# Changing a nanobody against the La-type domain of LHP1

The target is the HTH La-type RNA-binding domain of LHP1 from Cryptococcus neoformans var. grubii serotype A.

Target sequence: VPNLDPLRFYVLGQVEYYFSMQNLAMDFFLRQQMDSEGWIDIAMIASFNRIKSLTPETSIVRECMILSNYLEVREDKVRLSGAESHRWVLP

Starting nanobody, numbered sequentially along its chain: QLQLVESGGGLVQAGGSMRLSCAASGSIPFDITGWHRQAPGKQRELVAAIGFSATYYDDSVKGRFTISRDNTKNTVYLQMNSLKVEDTAVYYCARGPDLDLPGVKYWGQGTQVTVSS

In silico complex, binder last:
């Protein structure tokens, strides 16, 4: 498990919180942003006020997401990895 | 309701080692768990933290302290090696989306660590 500087540690933790079961069960706005395969634009996540307070740079957010054991990044999009990828997509 | 129970503190000589444990009751999503410490007359400071995919260490403890997690026991450990007198403090287990003091959602009661010269 990598040891991160404080900025990257908190950015990664906040993003993983957004994709946590605790948050997704109640965060219909985030689930509405998912396409049918569970993908969300990284820029959308980076625009959240909590993330902007940590960094203005979407590239840092993307770099942190790539480090996650929980998330999958493809181009400019992110989703839950593996079996959980479609779990929270709205009907 | 989540409860955090610390154990493992006590008295140790400088250069010694000690392991703290923080056991959590209940199932927990992707929250950060970590350890703060507060020495007499000082502000509480974050020492180490573990998230799902990464760790953080304060510069004063890098290379000496190791944070780890055993998900089967819902327990986070802090292994403290090469202890110094300045490591003397009450150590608090903390959990939340982030571990800046306003972001901590659950605190343990604290365990005293005293390092004697």
């Amino acid at each position: 498990v990598p040891n991160l500087d404080p900025l990257r540690f908190y950015v990664l933790g906040q993003v993983e919180y957004y994709f946590s079961m605790q948050n997704l069960a109640m965060d219909f706005f985030l689930r509405q942003q998912m396409d049918s395969e569970g993908w969300i634009d990284i820029a959308m996540i980076a625009s959240f006020n909590r993330i902007k307070s940590l960094t203005p740079e979407t590239s840092i957010v993307r770099e942190c997401m790539i480090l996650s054991n929980y998330l999958e990044v493809r181009e400019d999009k992110v989703r839950l990895s593996g079996a959980e990828s479609h779990r929270w997509v709205l009907p | 309701q989540l409860q955090l129970v610390e154990s493992g503190g006590g008295l140790v000589q400088a250069g010694g080692s000690m392991r703290l444990s923080c056991a959590a009751s209940g199932s927990i999503p992707f929250d950060i768990t970590g350890w703060h410490r507060q020495a007499p007359g000082k502000q509480r400071e974050l020492v180490a933290a573990i998230g799902f995919s990464a760790t953080y260490y304060d510069d004063s403890v890098k290379g000496r302290f190791t944070i780890s997690r055993d998900n089967t026991k819902n327990t986070v450990y802090l292994q403290m090696n090469s202890l110094k007198v300045e490591d003397t403090a009450v150590y608090y287990c903390a959990r939340g989306p982030d571990l800046d003091l306003p972001g901590v959602k659950y605190w343990g009661q604290g365990t005293q660590v005293t390092v004697s010269s």

All structures and binding effects here are computed, so they are plausible estimates and not measurements.

## Step 1: D98E

Binder D98, in CDR3, rests against target Y10 and forms a salt bridge with target R50. Is lengthening it to glutamate neutral for binding?

Result: Yes, it is predicted to be about neutral, and the parent sequence stays. E98 keeps the salt bridge and leans on target R50 instead of Y10. The retained charge probably makes it an even trade.

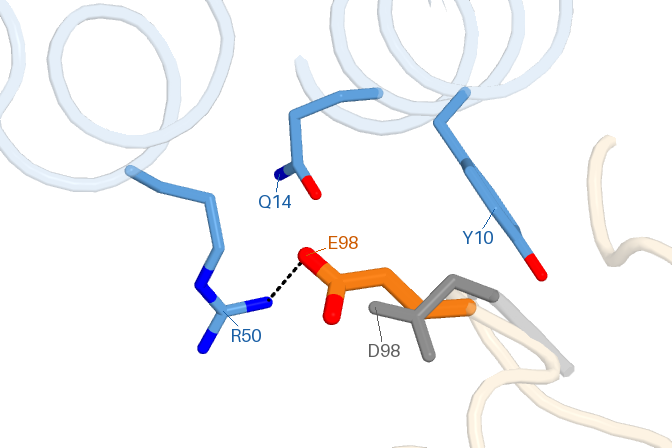
D98E with target Y10, Q14 and R50, showing the old side chain in gray, the new in orange and target residues in blue. Dashes in these pictures mark polar contacts in a single prediction; the text follows the consensus of the predictions, so the two can differ.

## Step 2: F30L/A49D/S53V

Binder F30 touches target S20 and Y70, and binder A49 touches target F9. Binder S53 contacts target S68 and hydrogen-bonds to E16 and the N69 backbone. Does F30L/A49D/S53V damage binding?

Result: It does; predicted binding suffers greatly, and the changes are dropped. No reliable pose emerges. A charge beside target F9 or the loss of the serine hydroxyl could be responsible, but the changes cannot be separated.

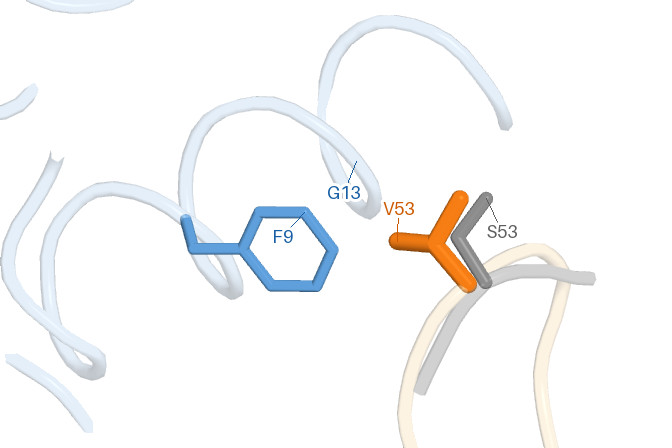
S53V with target F9 and G13, the old binder laid onto the new pose.

## Step 3: Y57S

Binder Y57, in CDR2, lies against target N3 and hydrogen-bonds to it through the backbone. Is the effect of Y57S on affinity positive, negative, or null?

Result: Positive, as computed, and Y57S enters the parent sequence. Binder S57 hydrogen-bonds to target N3, and binder T55 gains a bond to it too. In this setting, a smaller residue may let the strand settle against the target's N-terminal loop.

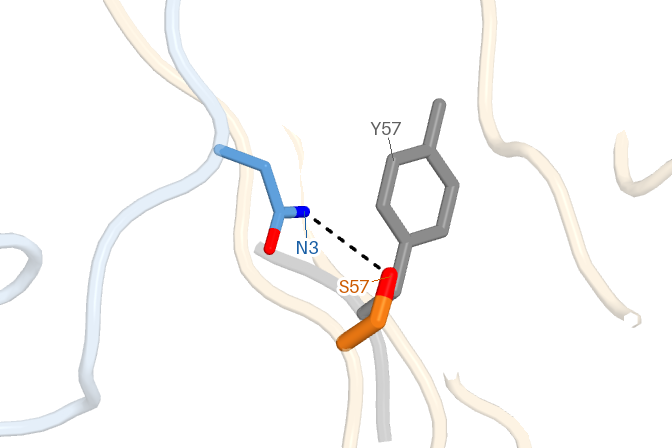
Y57S beside target N3.

## Step 4: T55L/Y56N

In CDR2, T55 pairs backbones with target P2 and L4 and hydrogen-bonds to N3, while binder Y56 covers target P6 and F9. Would T55L/Y56N be a stronger or a weaker candidate?

Result: Much weaker, the prediction suggests, and it is set aside. The pose shifts: L55 meets target P6, F9 and Y10, N56 only grazes target N3, and binder S53 loses its bond to target E16. Removing a hydroxyl and an aromatic ring together probably unseats the strand.

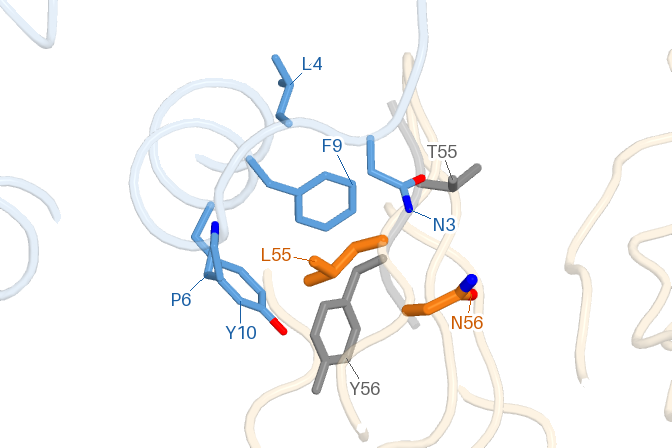
T55L/Y56N with target N3, L4, P6, F9 and Y10, the old binder laid onto the new pose.

## Step 5: D31E/G51F

Binder D31, in CDR1, has no lasting target contact, and G51, in CDR2, just reaches target F9. Is D31E/G51F neutral as far as binding goes?

Result: No, it is predicted to be beneficial, and both changes are kept. F51 lies across target F9, Y10, G13 and Q14, while E31 brushes target Y17 and Q22. Binder F52 gains target Y17 and S20 as binder F30 leaves target E16, S20 and Y70. Target G13 lacks a side chain and plausibly leaves room on the helix for a ring, though either change may contribute.

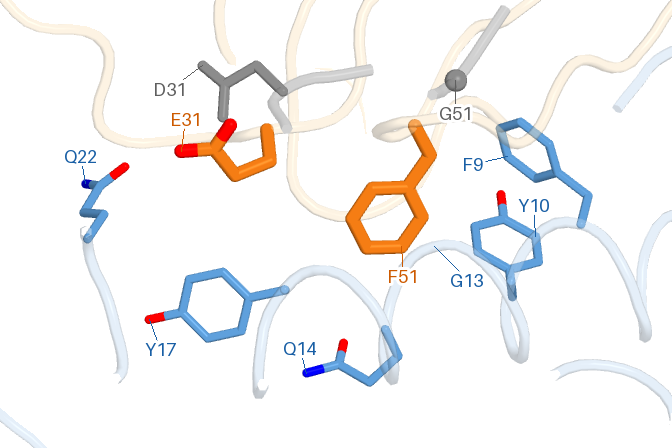
D31E/G51F with target F9, Y10, G13, Q14, Y17 and Q22.

## Step 6: F52W/A54Y/D98F

Binder F52 sits on target E16, Y17 and S20, binder A54 sits on target F9 and L12, and binder D98 now hydrogen-bonds to target Y10. Does enlarging all three harm binding?

Result: It does; modelled binding suffers severely, so the parent sequence stands. The binder cannot be placed with confidence. Crowding is one possibility, since tyrosine may not fit where alanine meets the helix.

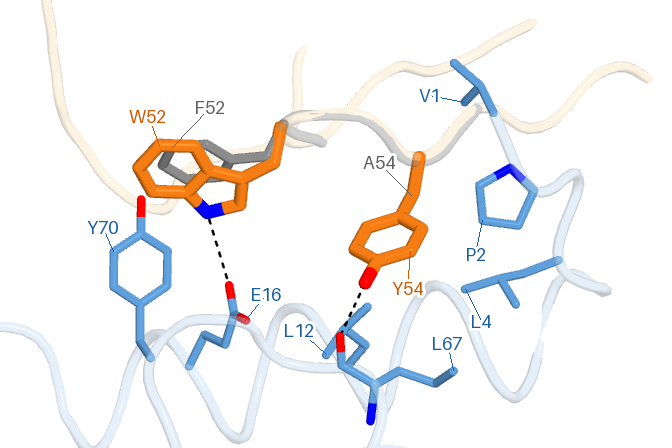
A54Y and F52W with target V1, P2, L4, L12, E16, L67 and Y70, the old binder laid onto the new pose.

## Step 7: E31L/F51W

Binder E31 skims target Y17 and Q22, and binder F51 covers target F9, Y10, G13 and Q14. Is the effect of E31L/F51W positive, negative, or null?

Result: Slightly negative in the prediction, and it is not kept. L31 finds no steady partner, and W51 covers the same patch, but binder D98 and L99 lose their hydrogen bonds to target Y10. The larger ring may disturb CDR3 there.

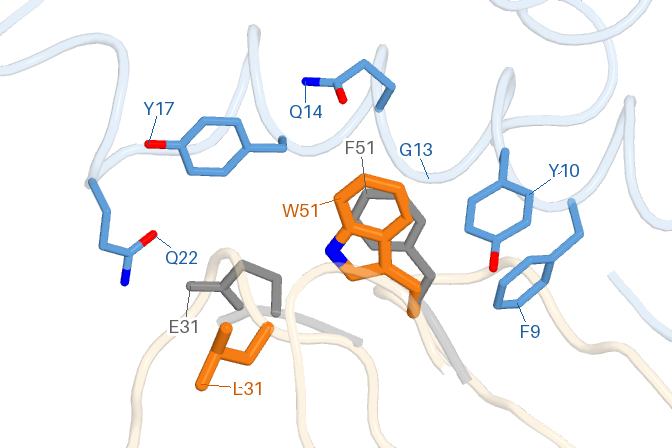
E31L/F51W with target F9, Y10, G13, Q14, Y17 and Q22.

## Step 8: F51W/F52W/S57N

Binder F51 and F52 span the target from F9 to S20, while binder S57 now only grazes target N3. Would F51W/F52W/S57N make a stronger or a weaker candidate?

Result: Far weaker, by prediction, and it is discarded. Both tryptophans keep the phenylalanines' partners, and N57 hydrogen-bonds to target N3. Binder T55 trades a bond to target V1 for one to N3. These contacts do not explain so large a drop.

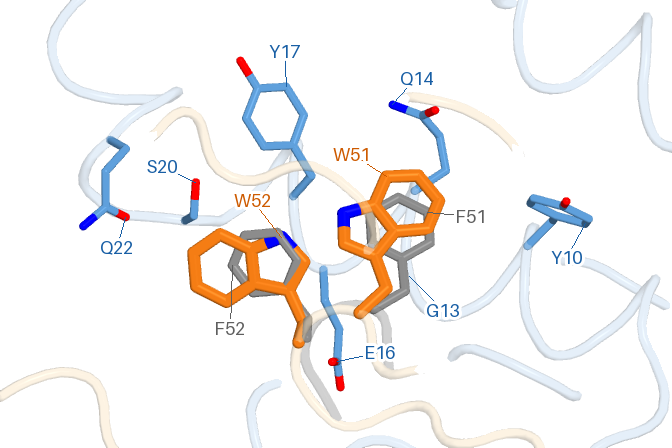
F51W and F52W with target Y10, G13, Q14, E16, Y17, S20 and Q22.

## Step 9: F51W/D98I

Binder F51 lies over target G13 and its neighbours, including Y10, to which binder D98 hydrogen-bonds. Is F51W/D98I a neutral change?

Result: No, it is computed to be detrimental, and the parent sequence remains. W51 reaches the same residues, but I98 cannot make the side-chain hydrogen bond and scarcely meets target Y10. That loss, the added bulk, or both may be the cause.

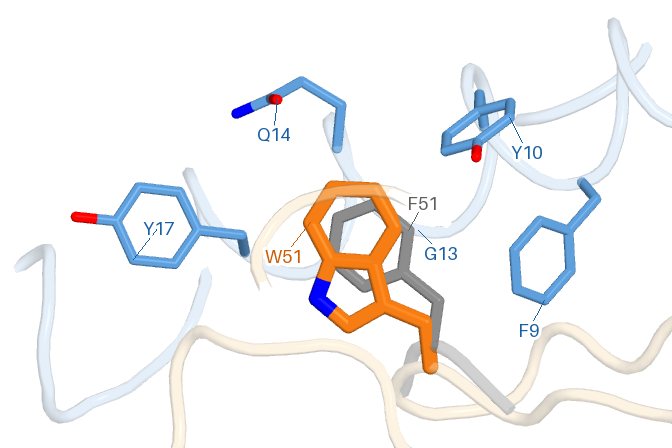
F51W with target F9, Y10, G13, Q14 and Y17.

## Step 10: I50L/L99P

Binder I50, in CDR2, lightly touches target F9, and the backbone of L99, in CDR3, hydrogen-bonds to target Y10. Does I50L/L99P damage binding?

Result: It does; binding is expected to suffer, and neither change is kept. P99 presses on target F9 and Y10 without the hydrogen bond. Binder I32 loses both of those rings, and binder F51 loses Y10. Proline is rigid and lacks a backbone NH, which may matter, though I50L could also contribute.

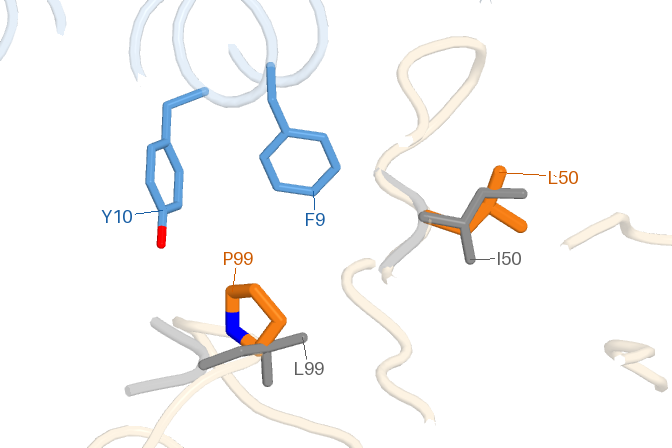
I50L/L99P with target F9 and Y10.

## Step 11: E31L/D98T

Binder E31 brushes target Y17 and Q22, and binder D98 hydrogen-bonds to target Y10. Is the effect of E31L/D98T on affinity positive, negative, or null?

Result: Roughly null, as modelled, leaving the parent sequence unchanged. L31 makes no lasting contact, and T98 rests on target Y10. Binder P29 and F30 gain target Y17, perhaps offsetting binder F51's lost contact with Y10. This hints that tryptophan was the costlier change in step 7.

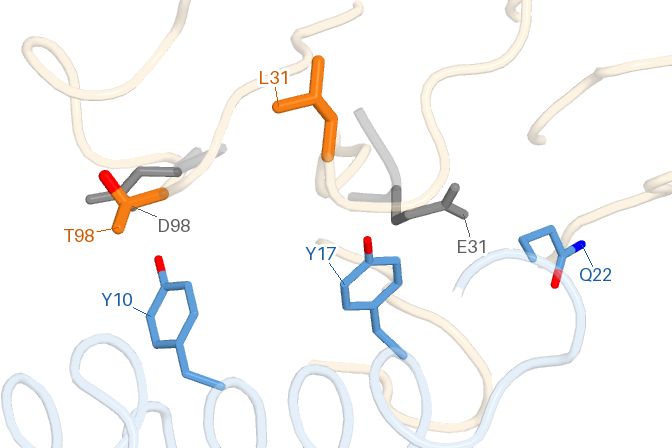
E31L/D98T with target Y10, Y17 and Q22.

## Step 12: Y56V/D98Y

Binder Y56 lies against target P6 and F9, and binder D98 bonds to target Y10. Would Y56V/D98Y be a stronger or a weaker candidate?

Result: Neither; it is predicted to be about equivalent and is not adopted. V56 keeps only target F9, while Y98 reaches target Y10 and R50. A smaller hydrophobic residue may suffice at binder position 56, or gains in CDR3 may mask a loss.

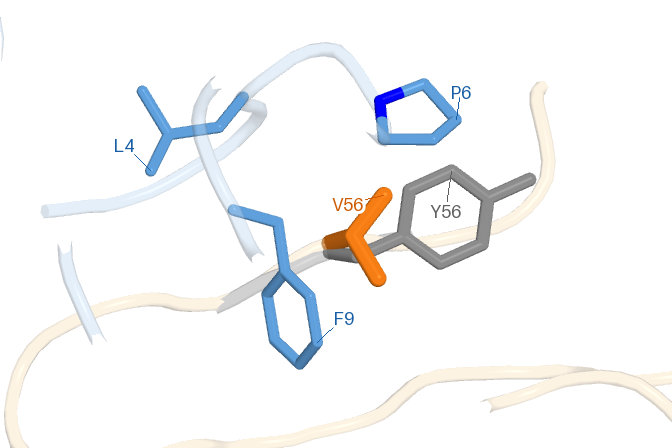
Y56V with target L4, P6 and F9.

## Step 13: I50D

Binder I50 makes only a glancing contact with target F9. Is replacing it with aspartate neutral for binding?

Result: No, it is predicted to be highly detrimental and is rejected. D50 still hardly meets target F9, but binder F51 loses target Y10 and Q14, and binder F52 loses target E16. Isoleucine probably supports CDR2 through hydrophobic packing within the nanobody, which a charged residue cannot supply.

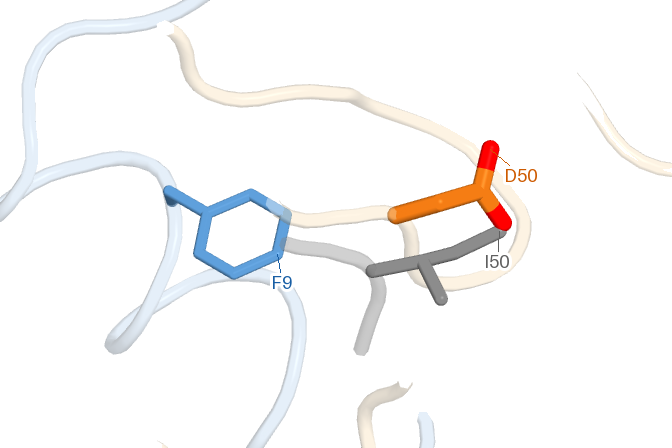
I50D beside target F9.

## Step 14: S57Y/D98T/L99M

Binder S57 grazes target N3, while binder D98 and the L99 backbone hydrogen-bond to target Y10. Does S57Y/D98T/L99M harm binding?

Result: It doesn't; predicted binding improves slightly, and all three changes join the parent sequence. The restored Y57 has no steady contact, T98 leans on target Y10, and M99 keeps the backbone bond. Serine was by now perhaps contributing little, and uncharged threonine may suit the target's ring, but no single change can be credited.

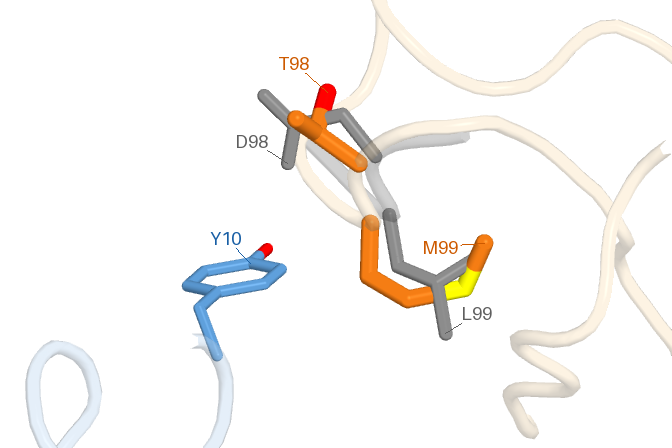
D98T and L99M beside target Y10.

## Step 15: F52Y/S53L

Binder F52 contacts target E16, Y17 and S20. Binder S53 pairs backbones with target V1 and holds E16 through both backbone and hydroxyl. Is the effect of F52Y/S53L positive, negative, or null?

Result: Negative, according to the prediction, so it is dropped. Y52 keeps the same partners, but L53 exchanges those hydrogen bonds for contact with target Y70. Losing this polar anchor is a likely cost, although S53L is not tested alone.

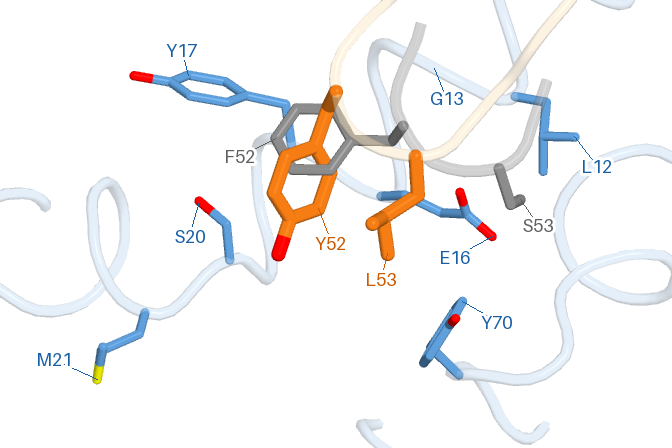
F52Y/S53L with target L12, G13, E16, Y17, S20, M21 and Y70.

## Step 16: F51R/T98S

Binder F51 covers target F9, Y10, G13 and Q14, and binder T98 touches Y10 too. Would F51R/T98S be a stronger or a weaker candidate?

Result: Weaker, as computed, and the parent sequence stays. R51 contacts target G13 and Y17 and hydrogen-bonds to Q14, but leaves F9 and Y10. S98 still touches target Y10, while binder S53 and T55 lose bonds to target V1. A flexible, charged chain probably replaces aromatic packing poorly, though T98S may share the cost.

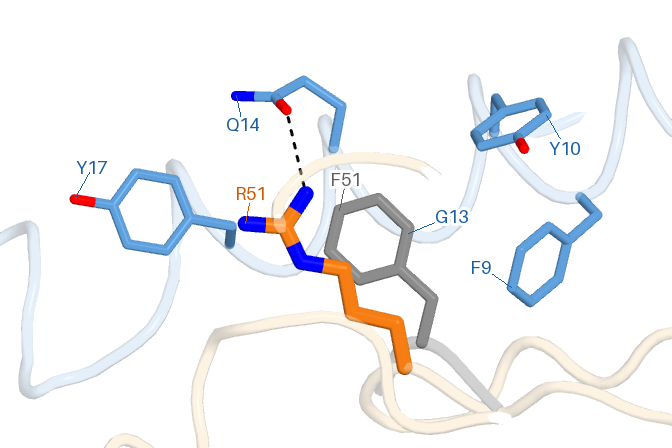
F51R with target F9, Y10, G13, Q14 and Y17.

## What this target wants

The best design comes from step 14. It differs from the start by D31E/G51F/D98T/L99M and is predicted to bind far better, with a confidently modelled interface.

Final sequence: QLQLVESGGGLVQAGGSMRLSCAASGSIPFEITGWHRQAPGKQRELVAAIFFSATYYDDSVKGRFTISRDNTKNTVYLQMNSLKVEDTAVYYCARGPTMDLPGVKYWGQGTQVTVSS

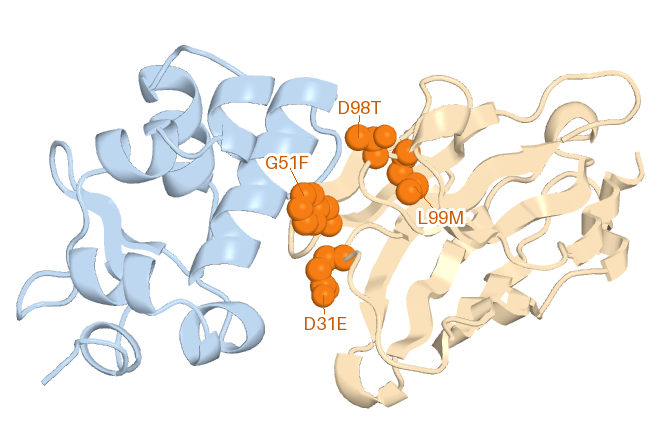
The final complex, with the target pale blue, the binder pale orange and side chains that differ from the start as orange spheres.

The predictions favor a binder that lays CDR2 along the target's helix. Phenylalanines at binder positions 51 and 52 cover the stretch from target F9 to S20, while binder I32, A49, A54 and Y56 give target F9 hydrophobic surroundings. Small hydroxyl residues supply the polar anchors: binder S53 bonds to target E16, and both it and T55 pair with the backbone of target V1. Binder position 50 favors isoleucine despite its slight contact.

The binder's edges appear more tolerant. E31 reaches target Y17 and Q22 but seems replaceable, and position 98 accepts aspartate, glutamate, threonine or tyrosine in the settings tried. Leucine or methionine at 99 preserves the backbone bond to target Y10.

The predictions most directly disfavor aspartate at binder position 50. With less certainty, because the changes come in groups, they also argue against tryptophan at 51 or 52, charge at 49 or 51, bulk at 54, hydrophobic replacements at 53 or 55, asparagine at 56 and proline at 99.